Reading a nanobody interface with a bAvd-like protein

The target is a bAvd-like domain-containing protein from the Parcubacteria group. Its sequence is: MYNDFPKAHRYTLGGKIEDYFLGLLENIFISIYLPPETKIPRLITAISKLDGIKFFLQIAWENKCIPNEKYATLSENLNEIGRMLGGWKKGLENKEKKTPVEVHVDNEESIR

The site is a helical surface where hydrophobic and charged side chains lie together. The binder is a nanobody that starts as: EVQLLESGGGLVQPGGSLRLSCAASGFTSKIKMSSWVRQAPGKGPEWVSGILLNGGIIYYADSVKGRFTISRDNSKNTLYLQMNSLRAEDTAVYYCARLSYWDGGSPTGYRGQGTLVTVSS

Folding the sequences together gives this model.
Amino acid sequence: MYNDFPKAHRYTLGGKIEDYFLGLLENIFISIYLPPETKIPRLITAISKLDGIKFFLQIAWENKCIPNEKYATLSENLNEIGRMLGGWKKGLENKEKKTPVEVHVDNEESIR
Amino acid sequence: EVQLLESGGGLVQPGGSLRLSCAASGFTSKIKMSSWVRQAPGKGPEWVSGILLNGGIIYYADSVKGRFTISRDNSKNTLYLQMNSLRAEDTAVYYCARLSYWDGGSPTGYRGQGTLVTVSS
Repeated sequence: MYNDFPKAHRYTLGGKIEDYFLGLLENIFISIYLPPETKIPRLITAISKLDGIKFFLQIAWENKCIPNEKYATLSENLNEIGRMLGGWKKGLENKEKKTPVEVHVDNEESIR
Repeated sequence: EVQLLESGGGLVQPGGSLRLSCAASGFTSKIKMSSWVRQAPGKGPEWVSGILLNGGIIYYADSVKGRFTISRDNSKNTLYLQMNSLRAEDTAVYYCARLSYWDGGSPTGYRGQGTLVTVSS
């Protein structure tokens, strides 16, 4: 990706995309190692980095810094990552807000 | 469920090389992203490198770029990290981190117990 940029744009726009990508990946994978209560801020940061990548990538495409096919493929990949991050964050938020329901075990065998 | 086993760590002199492996077993068809994370003594976890989405996106932390190479062998469900030109600051426990998910669903993260790399003269 970085090497596809015209030379004049590589040192500014490509650098921003690379920095945001590193931040995205760091926050995604470090979140696996964090307690649940600290994952949500990391995921918010990851989503912010993803949005930044999309923004700078669109600018790069509009300035003919990357081919249409590469832009389309990368955009689809970034959209998939966005759906995963959104689902991850939503799942953690639902767990965080729920209090465990005390269940009377009168009919445990019929629960399926 | 997925189980991960890291191997290949050890004691090596500065400038040396090691190749780490992470074998995955169990139901691995939904693993979409894979990564190496390391944790040096007394420090928090640091992301090292990752392969996203069928190998279409490969990235490295600046501290290891040009020295480490991430790769995978899908036939063996194994992720690799080739570490060259090792430095004392690379000393850490290296963990394999893998992420599976379904579109629209919450993902599941997997990590192993780690393999220790010690770079010391």

On the target, one stretch of the site runs from Glu18 to Tyr33 and another from Leu74 to Trp88. Numbering is sequential along each chain and follows no antibody scheme. All complexes here are modeled, and the outcomes drawn from them are predictions rather than measurements. Each trial is compared with the baseline, meaning the best design so far.

What happens in trial 1, when L52V and L53V shorten neighboring side chains in CDR2? Predicted binding is far weaker. In the baseline, binder Leu52 rests against target Leu25, and binder Leu53 against target Asn77 and Ile81. Valine is still hydrophobic but may not reach as far. The variant cannot be placed reliably, so its contacts are unknown, and neither edit can be blamed alone.

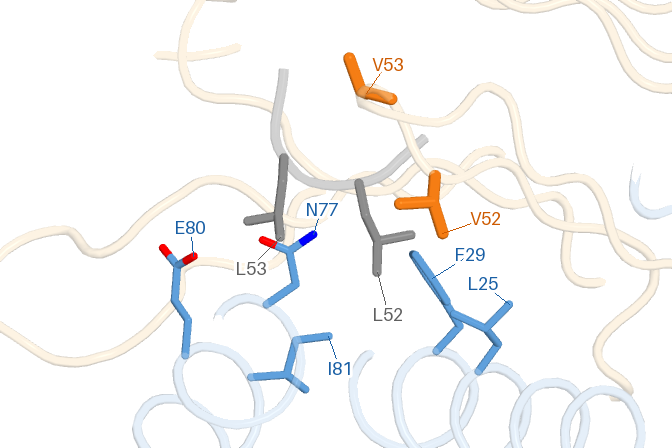
L52V and L53V near target Leu25, Asn77 and Ile81, with old side chains in gray, new ones in orange and target residues in blue. The close-ups each come from a single predicted structure, whose polar contacts are dashed; the text counts only contacts that most of the models share.

How does trial 2 fare with L52D and the CDR3 edit R98Y? It ranks worse. Binder Leu52 meets target Leu25 beforehand, while binder Arg98 only grazes target Ile32. A carboxylate beside leucine could be costly, since it would shed water without gaining a polar partner. However, the new pose is uncertain, and R98Y may contribute.

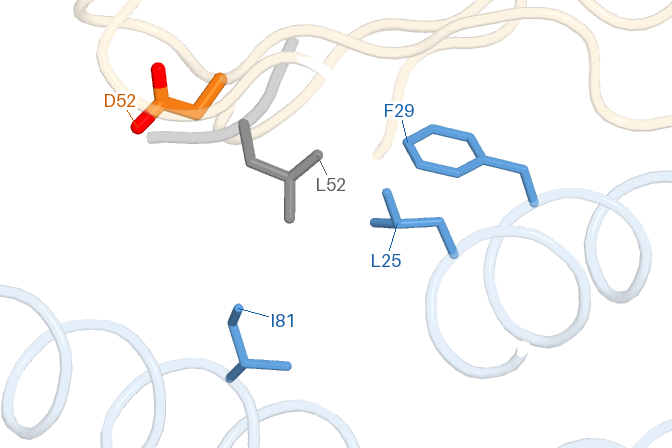
L52D laid onto the earlier design's pose, with target Leu25, Phe29 and Ile81.

What does P107M in CDR3 do in trial 3? It is predicted to be neutral and is not kept. Methionine touches target Met84 and Trp88, just as proline does. Nearby contacts shuffle, with binder Lys32 gaining target Met84 as binder Leu99 loses it. Either nonpolar side chain seems to suit this patch.

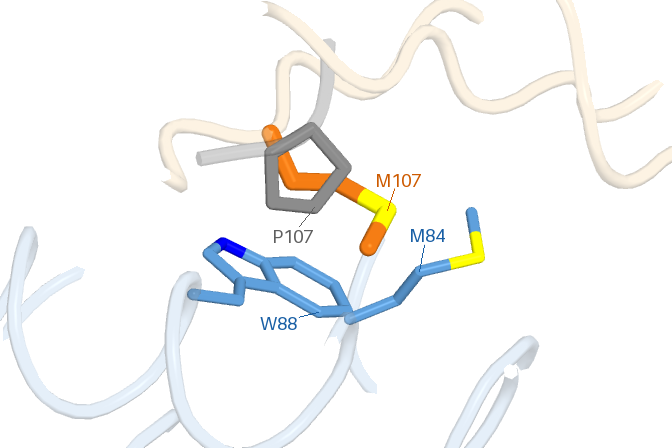
P107M with target Met84 and Trp88.

Where do Y59R and L99D leave the design in trial 4? They are expected to reduce affinity greatly. Binder Tyr59 in CDR2 lies across target Glu18, Phe21, Leu22 and Leu25, and binder Leu99 in CDR3 meets target Met84 and Trp88. No dependable pose emerges after the edits. Both bring charge to largely nonpolar surfaces, a plausible cause, though their effects cannot be separated.

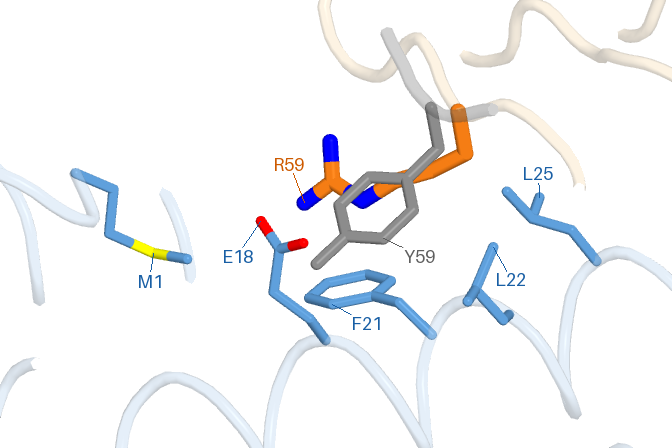
Y59R with target Glu18, Phe21, Leu22 and Leu25.

What follows when T108G removes a CDR3 side chain in trial 5? Predicted binding is far stronger, and this variant becomes the baseline. Threonine has no consistent target contact, and glycine only brushes target Trp88. Elsewhere, binder Met33, Leu99 and Pro107 gain target Leu25, Leu85 and Gly87, respectively. Binder Met33 loses target Met84, binder Tyr101 loses target Glu80, and the salt bridge from binder Lys65 to target Glu18 breaks. Glycine's small size and backbone freedom may let the loop settle more favorably against the helix.

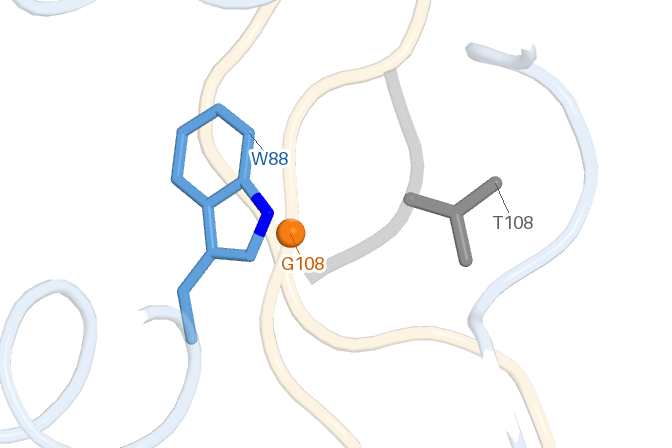
T108G with target Trp88.

How do L52P and I57F in CDR2 affect trial 6? The pair is predicted to be strongly deleterious. Binder Leu52 and Ile57 both touch target Phe21 in the baseline, whereas the variant has no trustworthy placement. Proline might distort the backbone, or phenylalanine might crowd the contact, and this trial cannot tell which.

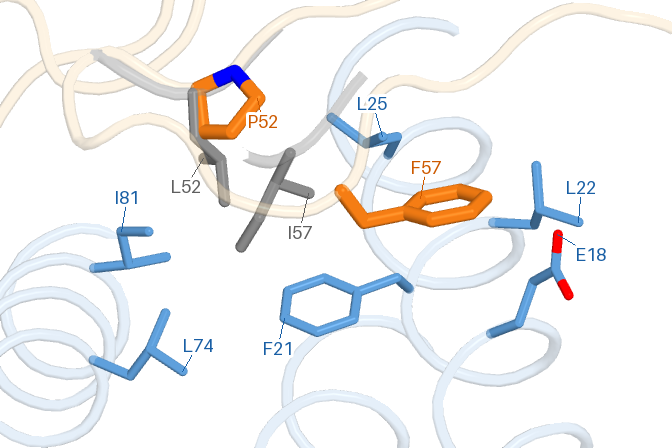
L52P and I57F laid onto the earlier design's pose, with target Phe21, Leu25 and Leu74.

What is the effect of Y101D in trial 7? Predicted binding is weaker. In CDR3, binder Tyr101 leans on target Met84, but the aspartate replacing it sits near target Glu80, another negative charge. Binder Leu99 also loses target Leu85, and binder Pro107 loses target Met84. In this setting, repulsion and looser loop packing probably account for the decline.

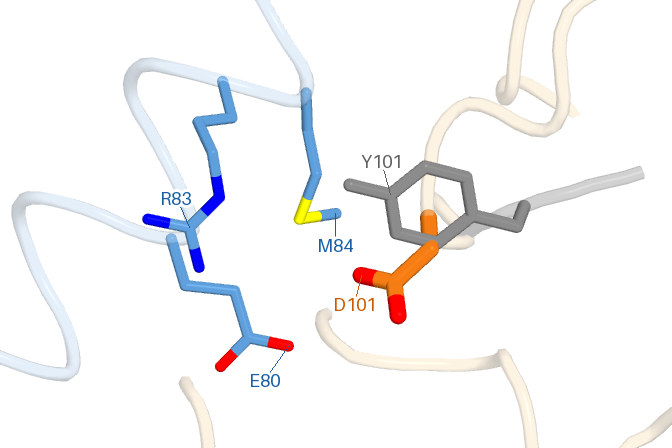
Y101D with target Glu80, Arg83 and Met84.

How does CDR1 respond to S35F in trial 8? The design ranks worse. Binder Ser35 sits against target Phe29, while phenylalanine reaches target Leu25, Ile28 and Ile32 instead. Meanwhile, binder Met33, Pro45 and Trp47 lose target Phe29, Ile30 and Leu22, respectively. The ring appears to make its own contacts at its neighbors' expense.

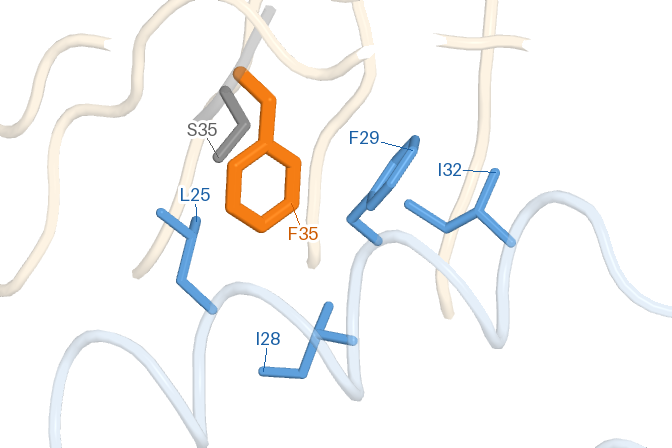
S35F with target Leu25, Ile28, Phe29 and Ile32.

What comes of I31T in CDR1 and W102P in CDR3 in trial 9? Together they are expected to enhance affinity, and both join the baseline. Neither position holds a steady target contact before or after. Binder Lys32, however, gains a hydrogen bond to target Asn77 and contact with target Ile81. An indirect effect on loop shape is plausible, with no way to credit either edit alone.

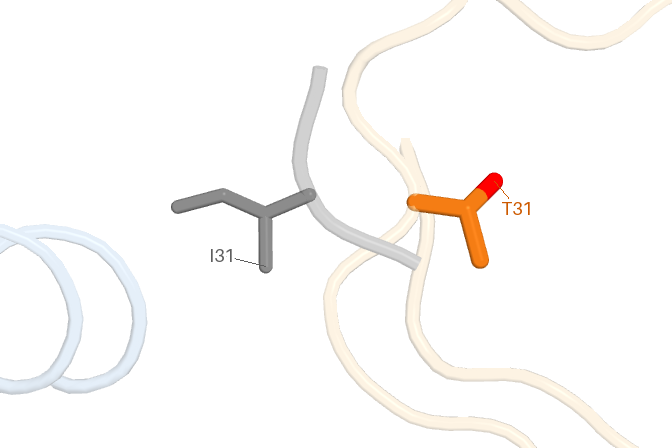
I31T with the old binder laid onto the new pose and no target residue close enough to draw.

What does G108I do in trial 10? Predicted binding is much weaker. The light touch of binder Gly108 on target Trp88 disappears, and isoleucine finds no lasting partner. Binder Lys32 loses target Glu80 and Ile81, and binder Met33 loses target Leu24. Binder Pro107 gains target Trp88 and binder Lys65 regains its salt bridge to target Glu18, evidently without compensating. A branched side chain here may shift how the whole binder sits.

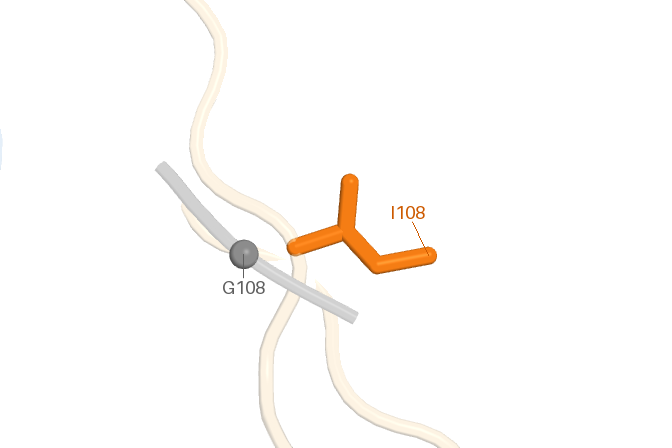
G108I with the old binder laid onto the new pose and no target residue near enough to show.

How does trial 11 turn out with L99I and G108L? It ranks far worse. Binder Leu99 contacts target Met84, Leu85 and Trp88, and isoleucine trades Leu85 for target Ile28, Phe29 and Ile32. Binder Leu108 makes no stable contact, while binder Lys32 loses target Ile81 and its hydrogen bond to target Asn77. The resemblance to trial 10 suggests that losing glycine matters, although L99I is not tested alone.

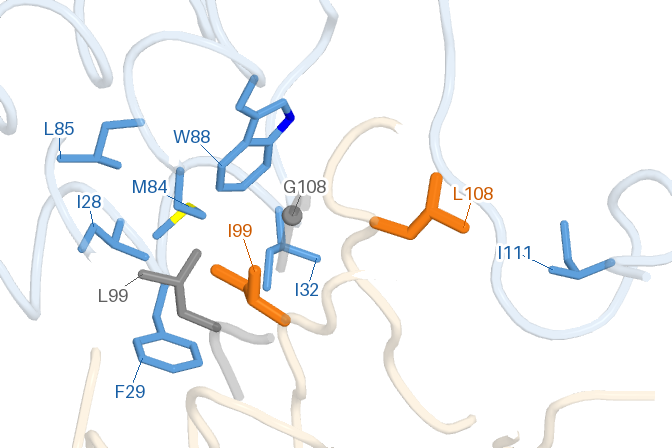
L99I and G108L with target Ile28, Phe29, Ile32, Met84, Leu85 and Trp88.

What happens when S34K adds a charge to CDR1 in trial 12? Predicted binding is about the same, so the baseline stands. Serine and lysine both merely skim target Phe29, and binder Trp47 gains target Ile30. This position probably lies too far outside the packed interface for the charge to matter much.

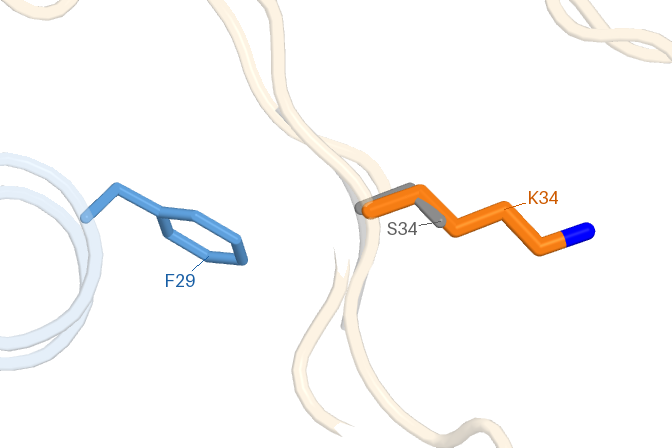
S34K with target Phe29.

How does S35A compare in trial 13? It is predicted to be deleterious. Alanine touches target Phe29 as serine does, and nothing shifts elsewhere, so the contacts do not explain the result. The serine hydroxyl may help support the binder's local structure.

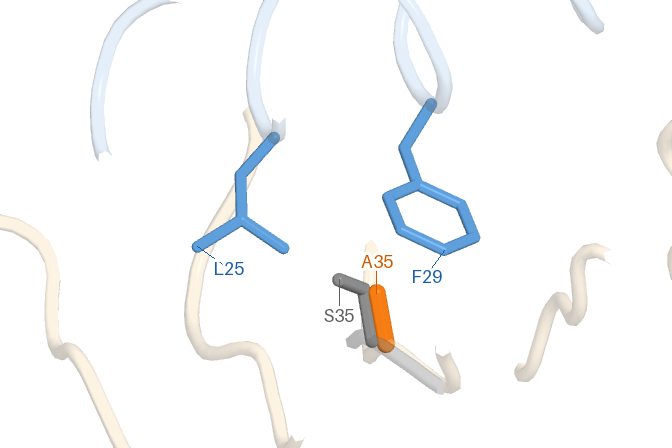
S35A with target Leu25 and Phe29.

What about S35R in trial 14? This edit is expected to reduce affinity sharply. The variant's pose is unresolved, but arginine would bring length and charge to the spot where binder Ser35 meets target Phe29. Taken with phenylalanine and alanine, it suggests a preference for both serine's small size and its hydroxyl.

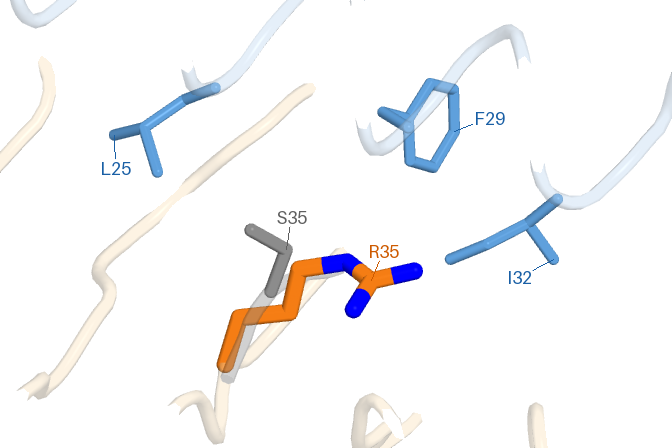
S35R with target Leu25, Phe29 and Ile32.

What do S100D and Y101D do together in trial 15? They are predicted to be beneficial, and both enter the baseline. Binder position 100 only brushes target Met84, before and after. Binder Asp101 keeps tyrosine's contact with target Met84 and adds a salt bridge to target Arg83. Binder Lys32, Val37 and Trp47 also gain packing against target Asn77, Phe29 and Ile30, respectively. Compared with trial 7, the aspartate seems better placed to find an opposite charge. Because I31T and W102P are now present too, that difference cannot be assigned to S100D alone.

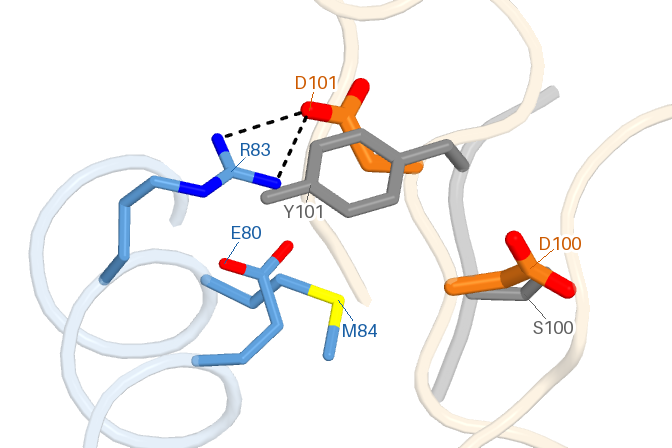
S100D and Y101D with target Glu80, Arg83 and Met84.

Where does M33Y in CDR1 place trial 16? It ranks about the same and is not kept. Binder Met33 lies among target Leu24, Leu25, Ile28, Phe29 and Ile81. Tyrosine instead hydrogen bonds to target Asn77 and Glu80 and rests against Glu80, Ile81 and Met84. Binder Lys32 loses its contacts with target Asn77 and Glu80, so gains and losses may cancel.

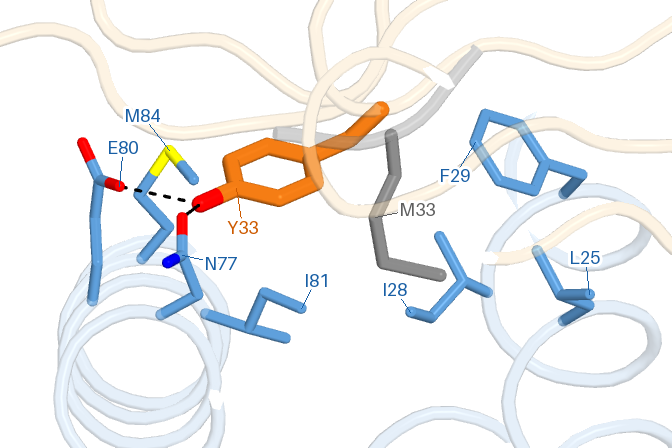
M33Y with target Leu25, Ile28, Phe29, Asn77, Glu80, Ile81 and Met84.

The best design overall comes from trial 15 and carries I31T, S100D, Y101D, W102P and T108G. Its predicted binding is far stronger than that of the start, and its interface is modeled with confidence. Its sequence is: EVQLLESGGGLVQPGGSLRLSCAASGFTSKTKMSSWVRQAPGKGPEWVSGILLNGGIIYYADSVKGRFTISRDNSKNTLYLQMNSLRAEDTAVYYCARLDDPDGGSPGGYRGQGTLVTVSS

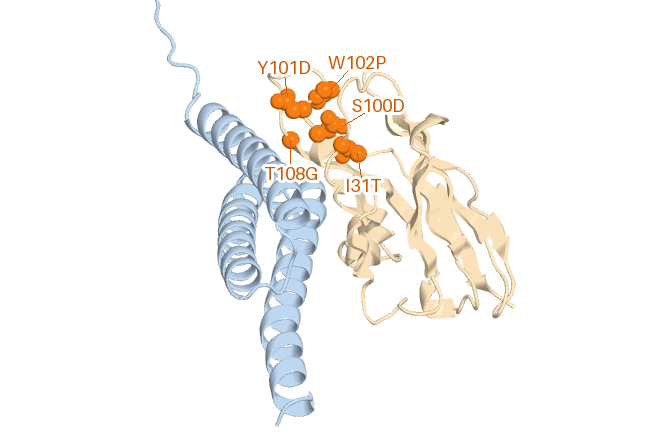
The whole final complex, with the target in pale blue, the binder in pale orange and side chains that differ from the start as orange spheres.

Against this target, the predictions favor broad nonpolar coverage. Binder Met33, Trp47, Leu52, Ile57 and Tyr59 cover the surface around target Phe21, Leu25 and Phe29, while framework Val37, Pro45, Tyr95 and Arg111 surround target Tyr33. Binder Leu99 and Pro107 cover the patch around target Met84. Polar contacts complete the interface, with binder Lys32 bonding to target Asn77 and binder Asp101 to target Arg83. That aspartate is favored only in the design that also has Thr31, Asp100 and Pro102.

The predictions also favor glycine at binder position 108 and serine at 35, while tolerating Tyr33, Lys34 or Met107 in the binder. They disfavor bulk at 35 or 108 and an acidic side chain left facing target Glu80. On the less direct evidence of paired edits, they also argue against shortening the CDR2 leucines, combining proline at 52 with phenylalanine at 57, or placing charge at binder positions 52, 59 and 99.